# Nanobody swaps against a PilN domain-containing protein

The target was a PilN domain-containing protein from a Deltaproteobacteria bacterium.

Target sequence: MIDDLTKKKVGPVKIMESLSLATPARLWLTEFRESGGNLTLAGLAVDNQTVADFLKSLATSAYFANVDLVETTQVEQEGVPLKKFSIRSQLLYQAALPPASPQKPAAPPAPAKGGK

Starting nanobody, numbered sequentially rather than by an antibody scheme: QVQLQESGGGLVQAGGSLRLSCAKSGRTGRIKEMGWFRQAPGKEREFVAAIKAIGGRTNYADSVKGRFTILRDKGMNTAYLQMNSLEPEDTAVYYCAAIISSDGGILGEMFWGQGTQVTVSS

The two are predicted to dock like this:
């Protein structure tokens, strides 16, 4: 199951760093799922503006394409209304790779950092 | 297992200052962000301030900007809220909240403290 087409992939560590940087205050992710470049994120935020800020940050990143807010619902935690959201996106593994780089198959990938 | 414990609340005269603290207990989990909310009688709980663990970026509600400062002691899993120039409108129960990752990754869960009363008299 070695994925030769992702030889020049950015790597799970860089994707996680990009998500960490894109995540605004008062928003936290509760789910991260990635399969074949298809990304599903879920989480909570204190208000809709914070969710909108997150979408904007993702859309301007070189690593995420077709960022789509699938669902937002209000939930309550400890008497505080929160916005639960779900986002779908595609990862652009090659967004920063120069065209002249050698493109040979990579070794098996290392385990992803984090992830529950 | 994770608990947040607030302290530092009390009664103060208008124009005075208080410093709240919130400590995370429990050995597991890394704090991604800590912050404060408050709830005055008859009102909804509202955001006050937050600080991110990485980079230290702060965010404040407009009503407290310039008067409140949030700080974090990275070595002790503690956040502080320095509240200066207190007004009667700042009277509320102040709740600590933290976004904590059990494995140090990108996922988090929000935890809440029990609250501490701040009363500002005229």
């Amino acid at each position: 199951m070695i994925d030769d087409l992702t030889k020049k992939k950015v790597g799970p560590v860089k994707i996680m760093e990009s998500l960490s940087l894109a995540t605004p205050a008062r928003l936290w992710l509760t789910e991260f799922r990635e399969s074949g470049g298809n990304l599903t994120l879920a989480g909570l935020a204190v208000d809709n503006q914070t969710v909108a800020d997150f979408l904007k940050s993702l859309a301007t990143s070189a690593y995420f394409a077709n960022v789509d807010l699938v669902e937002t619902t209000q939930v309550e935690q400890e008497g505080v209304p929160l916005k639960k959201f779900s986002i779908r996106s595609q990862l652009l593994y090659q967004a920063a790779l120069p065209p002249a780089s050698p493109q040979k198959p990579a070794a098996p990938p290392a385990p992803a950092k984090g992830g529950k | 297992q994770v608990q947040l414990q607030e302290s530092g609340g009390g009664l103060v005269q208008a124009g005075g200052s208080l410093r709240l603290s919130c400590a995370k207990s429990g050995r597991t989990g890394r704090i991604k962000e800590m912050g404060w909310f408050r709830q005055a009688p008859g009102k909804e709980r509202e955001f006050v301030a937050a600080i991110k663990a990485i980079g230290g970026r702060t965010n404040y509600a407009d009503s407290v900007k310039g008067r409140f400062t949030i700080l974090r002691d990275k070595g002790m899993n503690t956040a502080y809220l320095q509240m200066n120039s207190l007004e009667p409108e700042d009277t509320a129960v102040y709740y600590c909240a933290a976004i904590i990752s059990s494995d140090g990754g990108i996922l988090g869960e929000m935890f809440w403290g029990q609250g501490t009363q701040v009363t500002v008299s005229s």

Every structure and outcome here reflects a computed view of the interface, not a lab measurement.

## CDR3 along the target's W28–F32 strand

The first mutant carried L107Y in CDR3, and its predicted affinity was lower than that of the starting design. L107 had rested against target strand residues L29, T30, E31 and F32. The tyrosine version could not be placed reliably, so it is only an inference that a larger, rigid ring fitted this surface poorly.

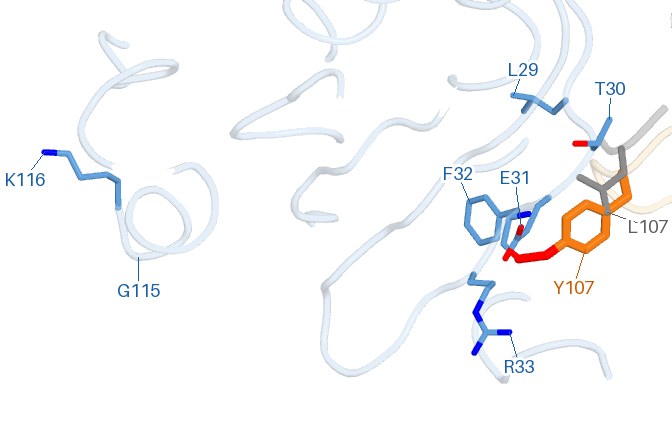
L107Y beside target L29, T30, E31 and F32, with the old side chain in gray, the new one in orange and target residues in blue. These views use one predicted model apiece and draw its polar contacts as dashes; only those that persist from model to model count as bonds in the text.

With M110L, also in CDR3, computed binding went up. Methionine had leaned on target W28 while its backbone hydrogen-bonded to target Q77. Leucine kept both interactions and added packing against Q77, perhaps because its compact, branched shape sat better between those residues. The gain came even though binder F37 lost touch with target V46, and binder L107 with target F32. This mutant became the running best.

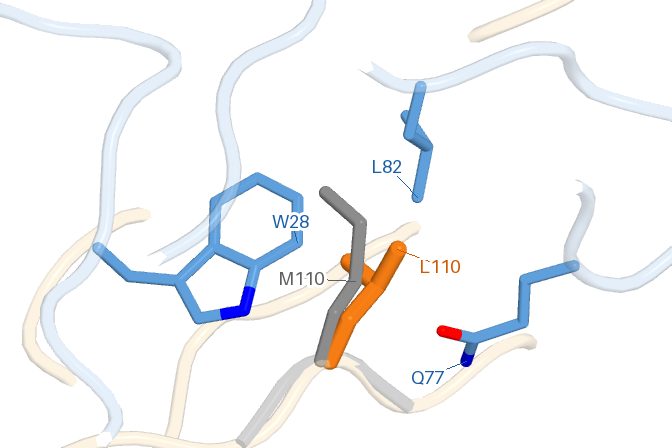
M110L with target W28, Q77 and L82.

L107S, made on that new background, was predicted to be severely damaging. The leucine had still covered target L29, T30 and E31, and no dependable pose emerged with serine. A small polar side chain probably could not replace that nonpolar surface. Together with the tyrosine result, this suggested a preference for a medium-sized aliphatic residue.

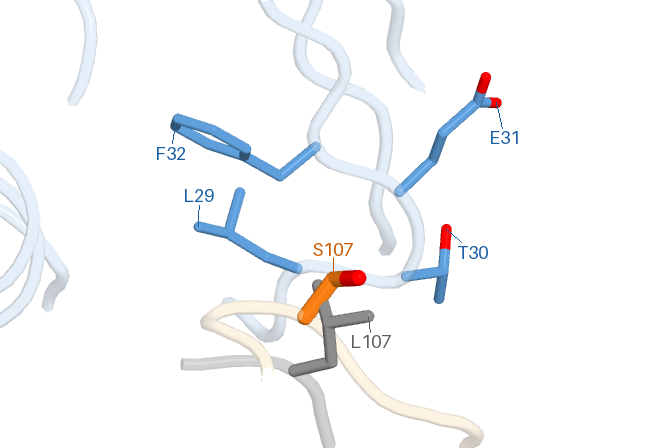
L107S alongside target residues L29 to F32.

Next door, G108M sent computed binding sharply down. G108 had formed a backbone-to-backbone hydrogen bond with target L29, which requires the main chains to approach closely. The mutant's placement was uncertain, but a plausible reading is that there was little room for a side chain, or that the loop needed backbone angles that glycine adopts most easily.

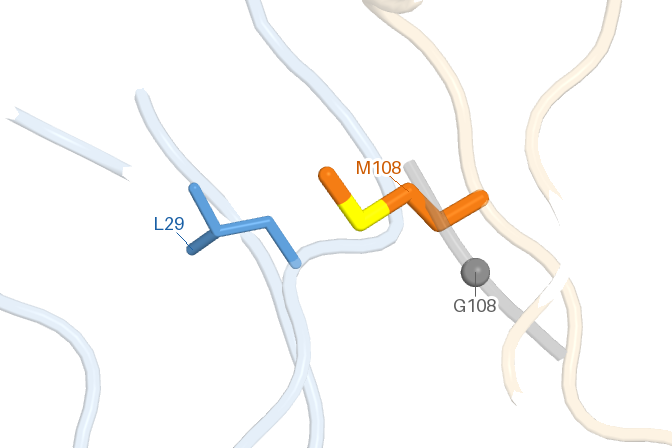
G108M next to target L29.

## CDR2 and CDR1 beside target R26

The CDR2 swap A50L was predicted to be tolerated, with essentially no change from the running best. Alanine had only grazed R26 in the target's loop, whereas leucine reached far enough to lie against it. The fuller contact brought no evident benefit, for reasons the structure did not reveal, and A50 was kept.

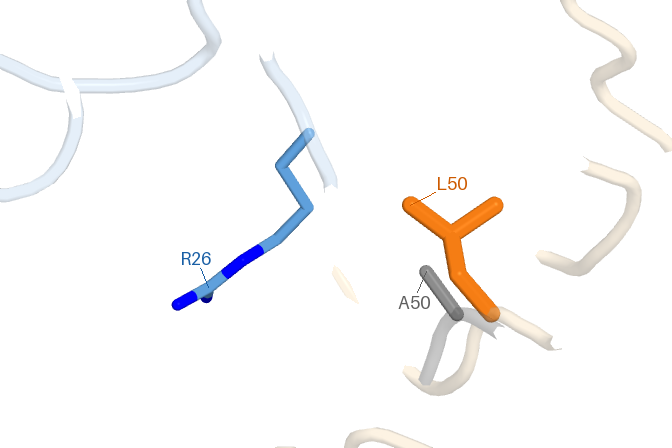
A50L near target R26.

For E33Y in CDR1, predicted affinity was much lower. Glutamate had sat against target A25 and hydrogen-bonded to the backbone of target R26. No trustworthy arrangement was found with tyrosine. Its ring may have been too bulky for a position so close to the target's main chain, and its hydroxyl would have reached farther out than the original carboxylate.

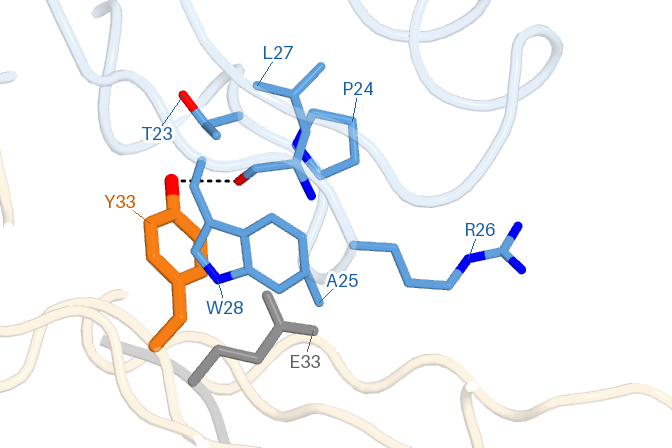
E33Y with the target stretch from T23 to W28.

## CDR3 around target W28 and L29

Computed binding fell steeply with L110P. In the running best, L110 touched target W28 and Q77 and made a backbone hydrogen bond to Q77. Proline has no amide hydrogen and restricts the main chain, so it could have disturbed both that bond and the packing. This remained a guess, since the mutant had no well-defined binding mode.

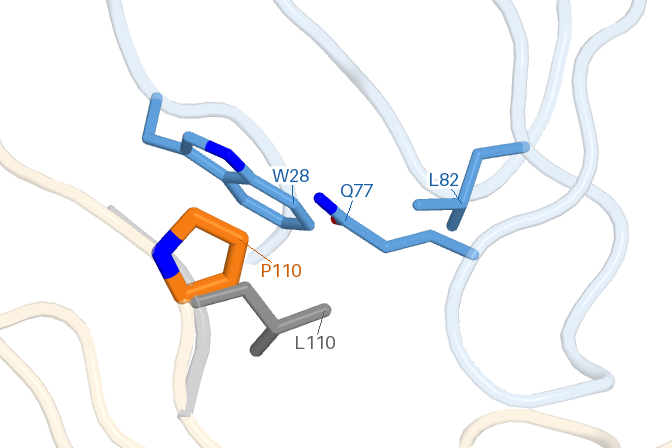
L110P among target W28, Q77 and L82.

I99V left predicted affinity about the same. Valine, one carbon smaller but still branched and nonpolar, met target W28 as isoleucine had. Elsewhere, binder N59 lost its contact with target A25 at no apparent net cost. Either side chain seemed adequate against the tryptophan, and the running best retained I99.

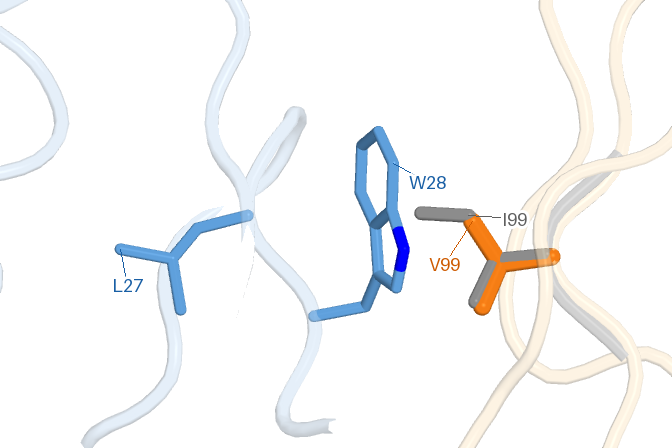
I99V beside target L27 and W28.

The L110A mutant was predicted to be highly damaging. Alanine could in principle still make the backbone hydrogen bond to target Q77, but its methyl group could hardly span target W28 and Q77 as leucine had. The complex was too uncertain to inspect, though the result suggested that the side chain mattered here along with the backbone.

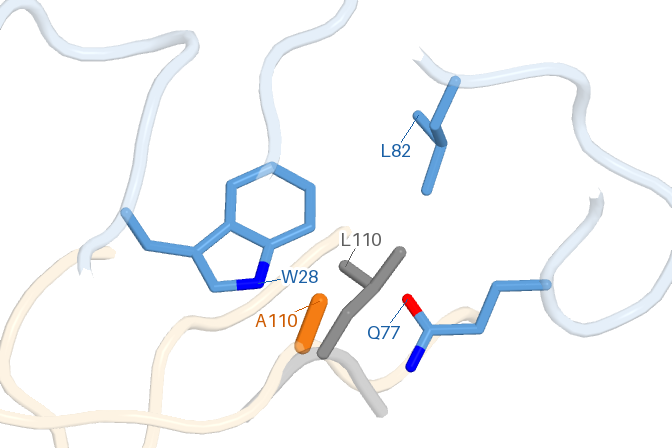
L110A shown with target W28, Q77 and L82.

With L110Y, predicted affinity was far lower than for the running best. Tyrosine offered a large ring in place of the leucine between target W28 and Q77, yet it gave no credible pose. Across methionine, proline, alanine and tyrosine, the simplest interpretation was that this site selected for shape, and that leucine matched it best of those tried.

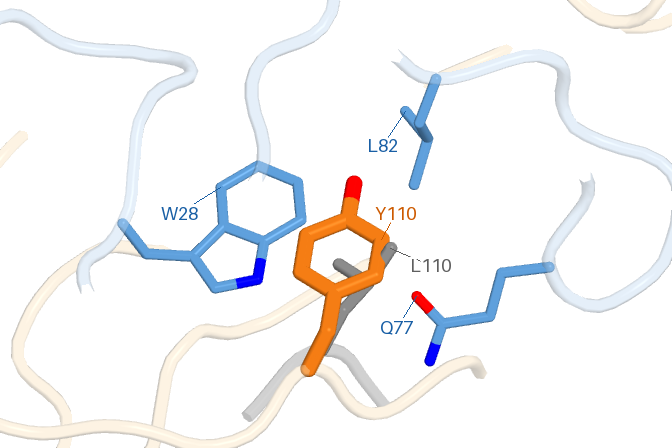
L110Y in the vicinity of target W28, Q77 and L82.

G108R drove computed binding a long way down. The glycine's backbone bond to target L29 could not be checked in the mutant, whose position on the target was unresolved. Charged arginine and nonpolar methionine had now both fared badly here, which pointed to size or backbone geometry more than to charge.

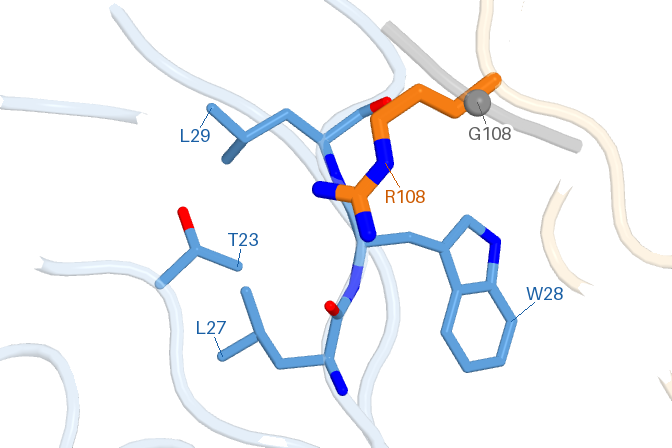
G108R laid onto the earlier design's pose, with target T23, L27, W28 and L29.

## CDR3 where the target's helix meets its strand

The CDR3 swap I106Y was predicted to be very damaging. Isoleucine had nestled against M16 on the target's helix and F32 on its strand, a distinctly hydrophobic spot. Tyrosine could not be modelled there with confidence. Its bulk, or the cost of burying a hydroxyl without a partner, may have been responsible.

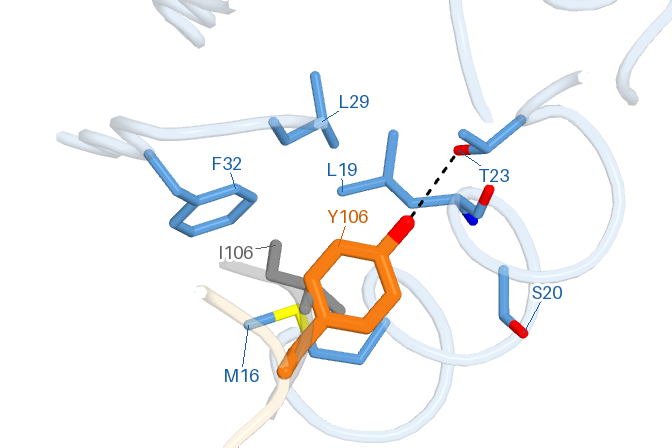
I106Y with target M16, L19, S20, T23, L29 and F32.

At the same position, I106F gave lower predicted affinity than the running best. Phenylalanine preserved the contacts with target M16 and F32 and also reached target L19 and L29, so the contacts alone did not explain the drop. A ring may have crowded the site, and the milder loss than with tyrosine was consistent with an extra penalty for the hydroxyl. The running best still carried only M110L.

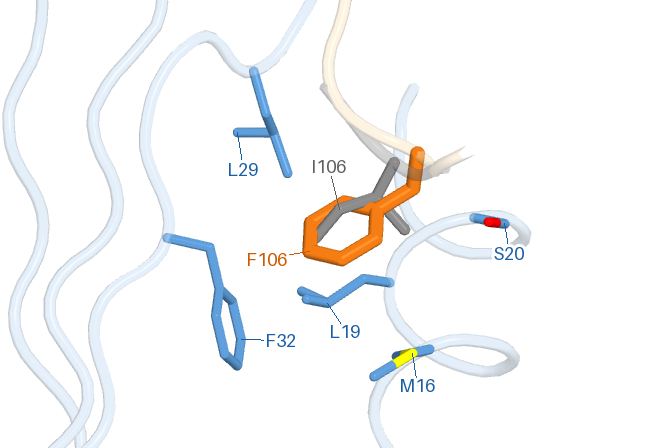
I106F with target M16, L19, S20, L29 and F32.

## CDR2 and CDR1 on the target's T23–R26 loop

N59E in CDR2 was predicted to be advantageous. Asparagine had lain against target A25 and R26. Glutamate stayed on A25 and formed a salt bridge with R26, and pairing its negative charge with the arginine's positive one was the likely source of the gain. By comparison, the nonpolar contact that A50L made with this same arginine had changed little. M110L+N59E became the running best.

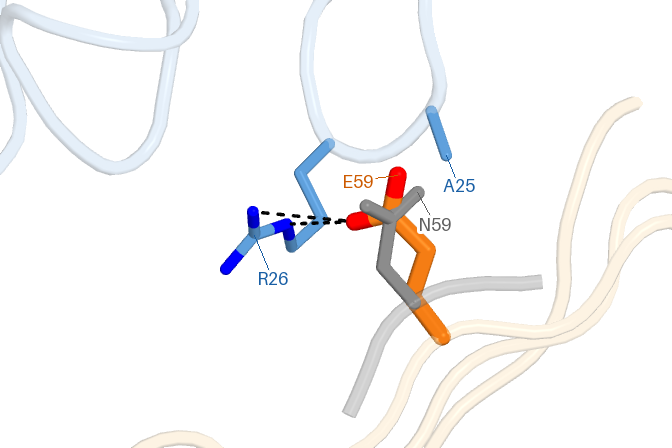
N59E facing target A25 and R26.

When K52Y was added in CDR2, computed binding went down heavily. Lysine had hydrogen-bonded to the backbone of target T23 and rested on target A25. Tyrosine kept the packing, but its hydrogen bond went to the A25 backbone instead. The bonds were apparently not interchangeable, perhaps because a flexible chain ending in a charged amine suited the backbone carbonyls near T23 better than a stiff phenol did. K52 stayed.

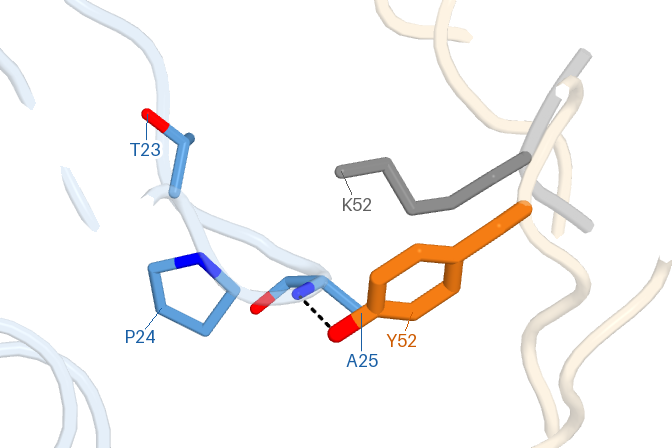
K52Y by target T23, P24 and A25.

With E33N in CDR1, predicted affinity was higher. Glutamate's packing on target A25 and its hydrogen bond to the R26 backbone gave way to a hydrogen bond between asparagine and the A25 backbone. Other contacts appeared too: binder F47 met target V46, binder A50 met target A25, and binder K52 bonded to the backbone of target S20. A shorter, neutral side chain may have let the surfaces settle closer, which would also fit the poor result with tyrosine. The swap was carried forward.

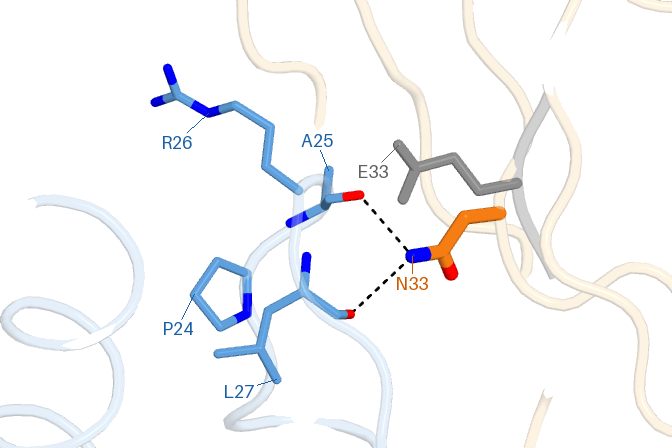
E33N next to target P24, A25, R26 and L27.

## The interface as a whole

The best design overall was M110L+N59E+E33N. Its predicted affinity was much higher than the starting nanobody's, and its interface was modelled with confidence.

Final sequence: QVQLQESGGGLVQAGGSLRLSCAKSGRTGRIKNMGWFRQAPGKEREFVAAIKAIGGRTEYADSVKGRFTILRDKGMNTAYLQMNSLEPEDTAVYYCAAIISSDGGILGELFWGQGTQVTVSS

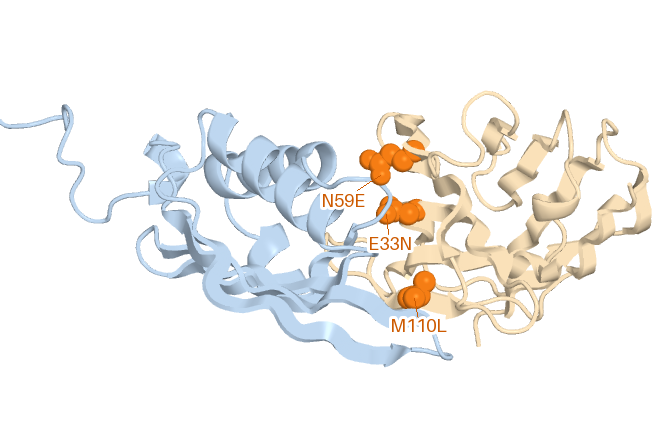
The whole final complex, with the target in pale blue, the binder in pale orange and the side chains changed by M110L+N59E+E33N as orange spheres.

Along the target's strand and helix, the predictions favored branched aliphatic side chains in CDR3: I106 against target M16 and F32, L107 across L29 to E31, and L110 against W28 and Q77. Binder position 99 accepted isoleucine or valine on W28, while G108 supplied the backbone bond to L29. Framework residues also touched the target in the final model, with F37 and F47 on V46, E44 on P81, and R45 and W112 on V80, but their importance was not tested.

Around the target's T23–R26 loop, the predictions favored well-placed polar groups. These were a short, neutral hydrogen-bonding residue at binder position 33, a lysine at 52 to reach the backbone of target S20, L21 and T23, and a glutamate at 59 to pair with target R26.

The swaps to avoid, by these predictions, were aromatic rings at 106, tyrosine at 33, 52, 107 or 110, small residues at 107 or 110, proline at 110, and long side chains at 108. No increase in bulk among the nonpolar contacts raised computed binding, so the predictions favored matching this target's shape and charge over simply touching more of it.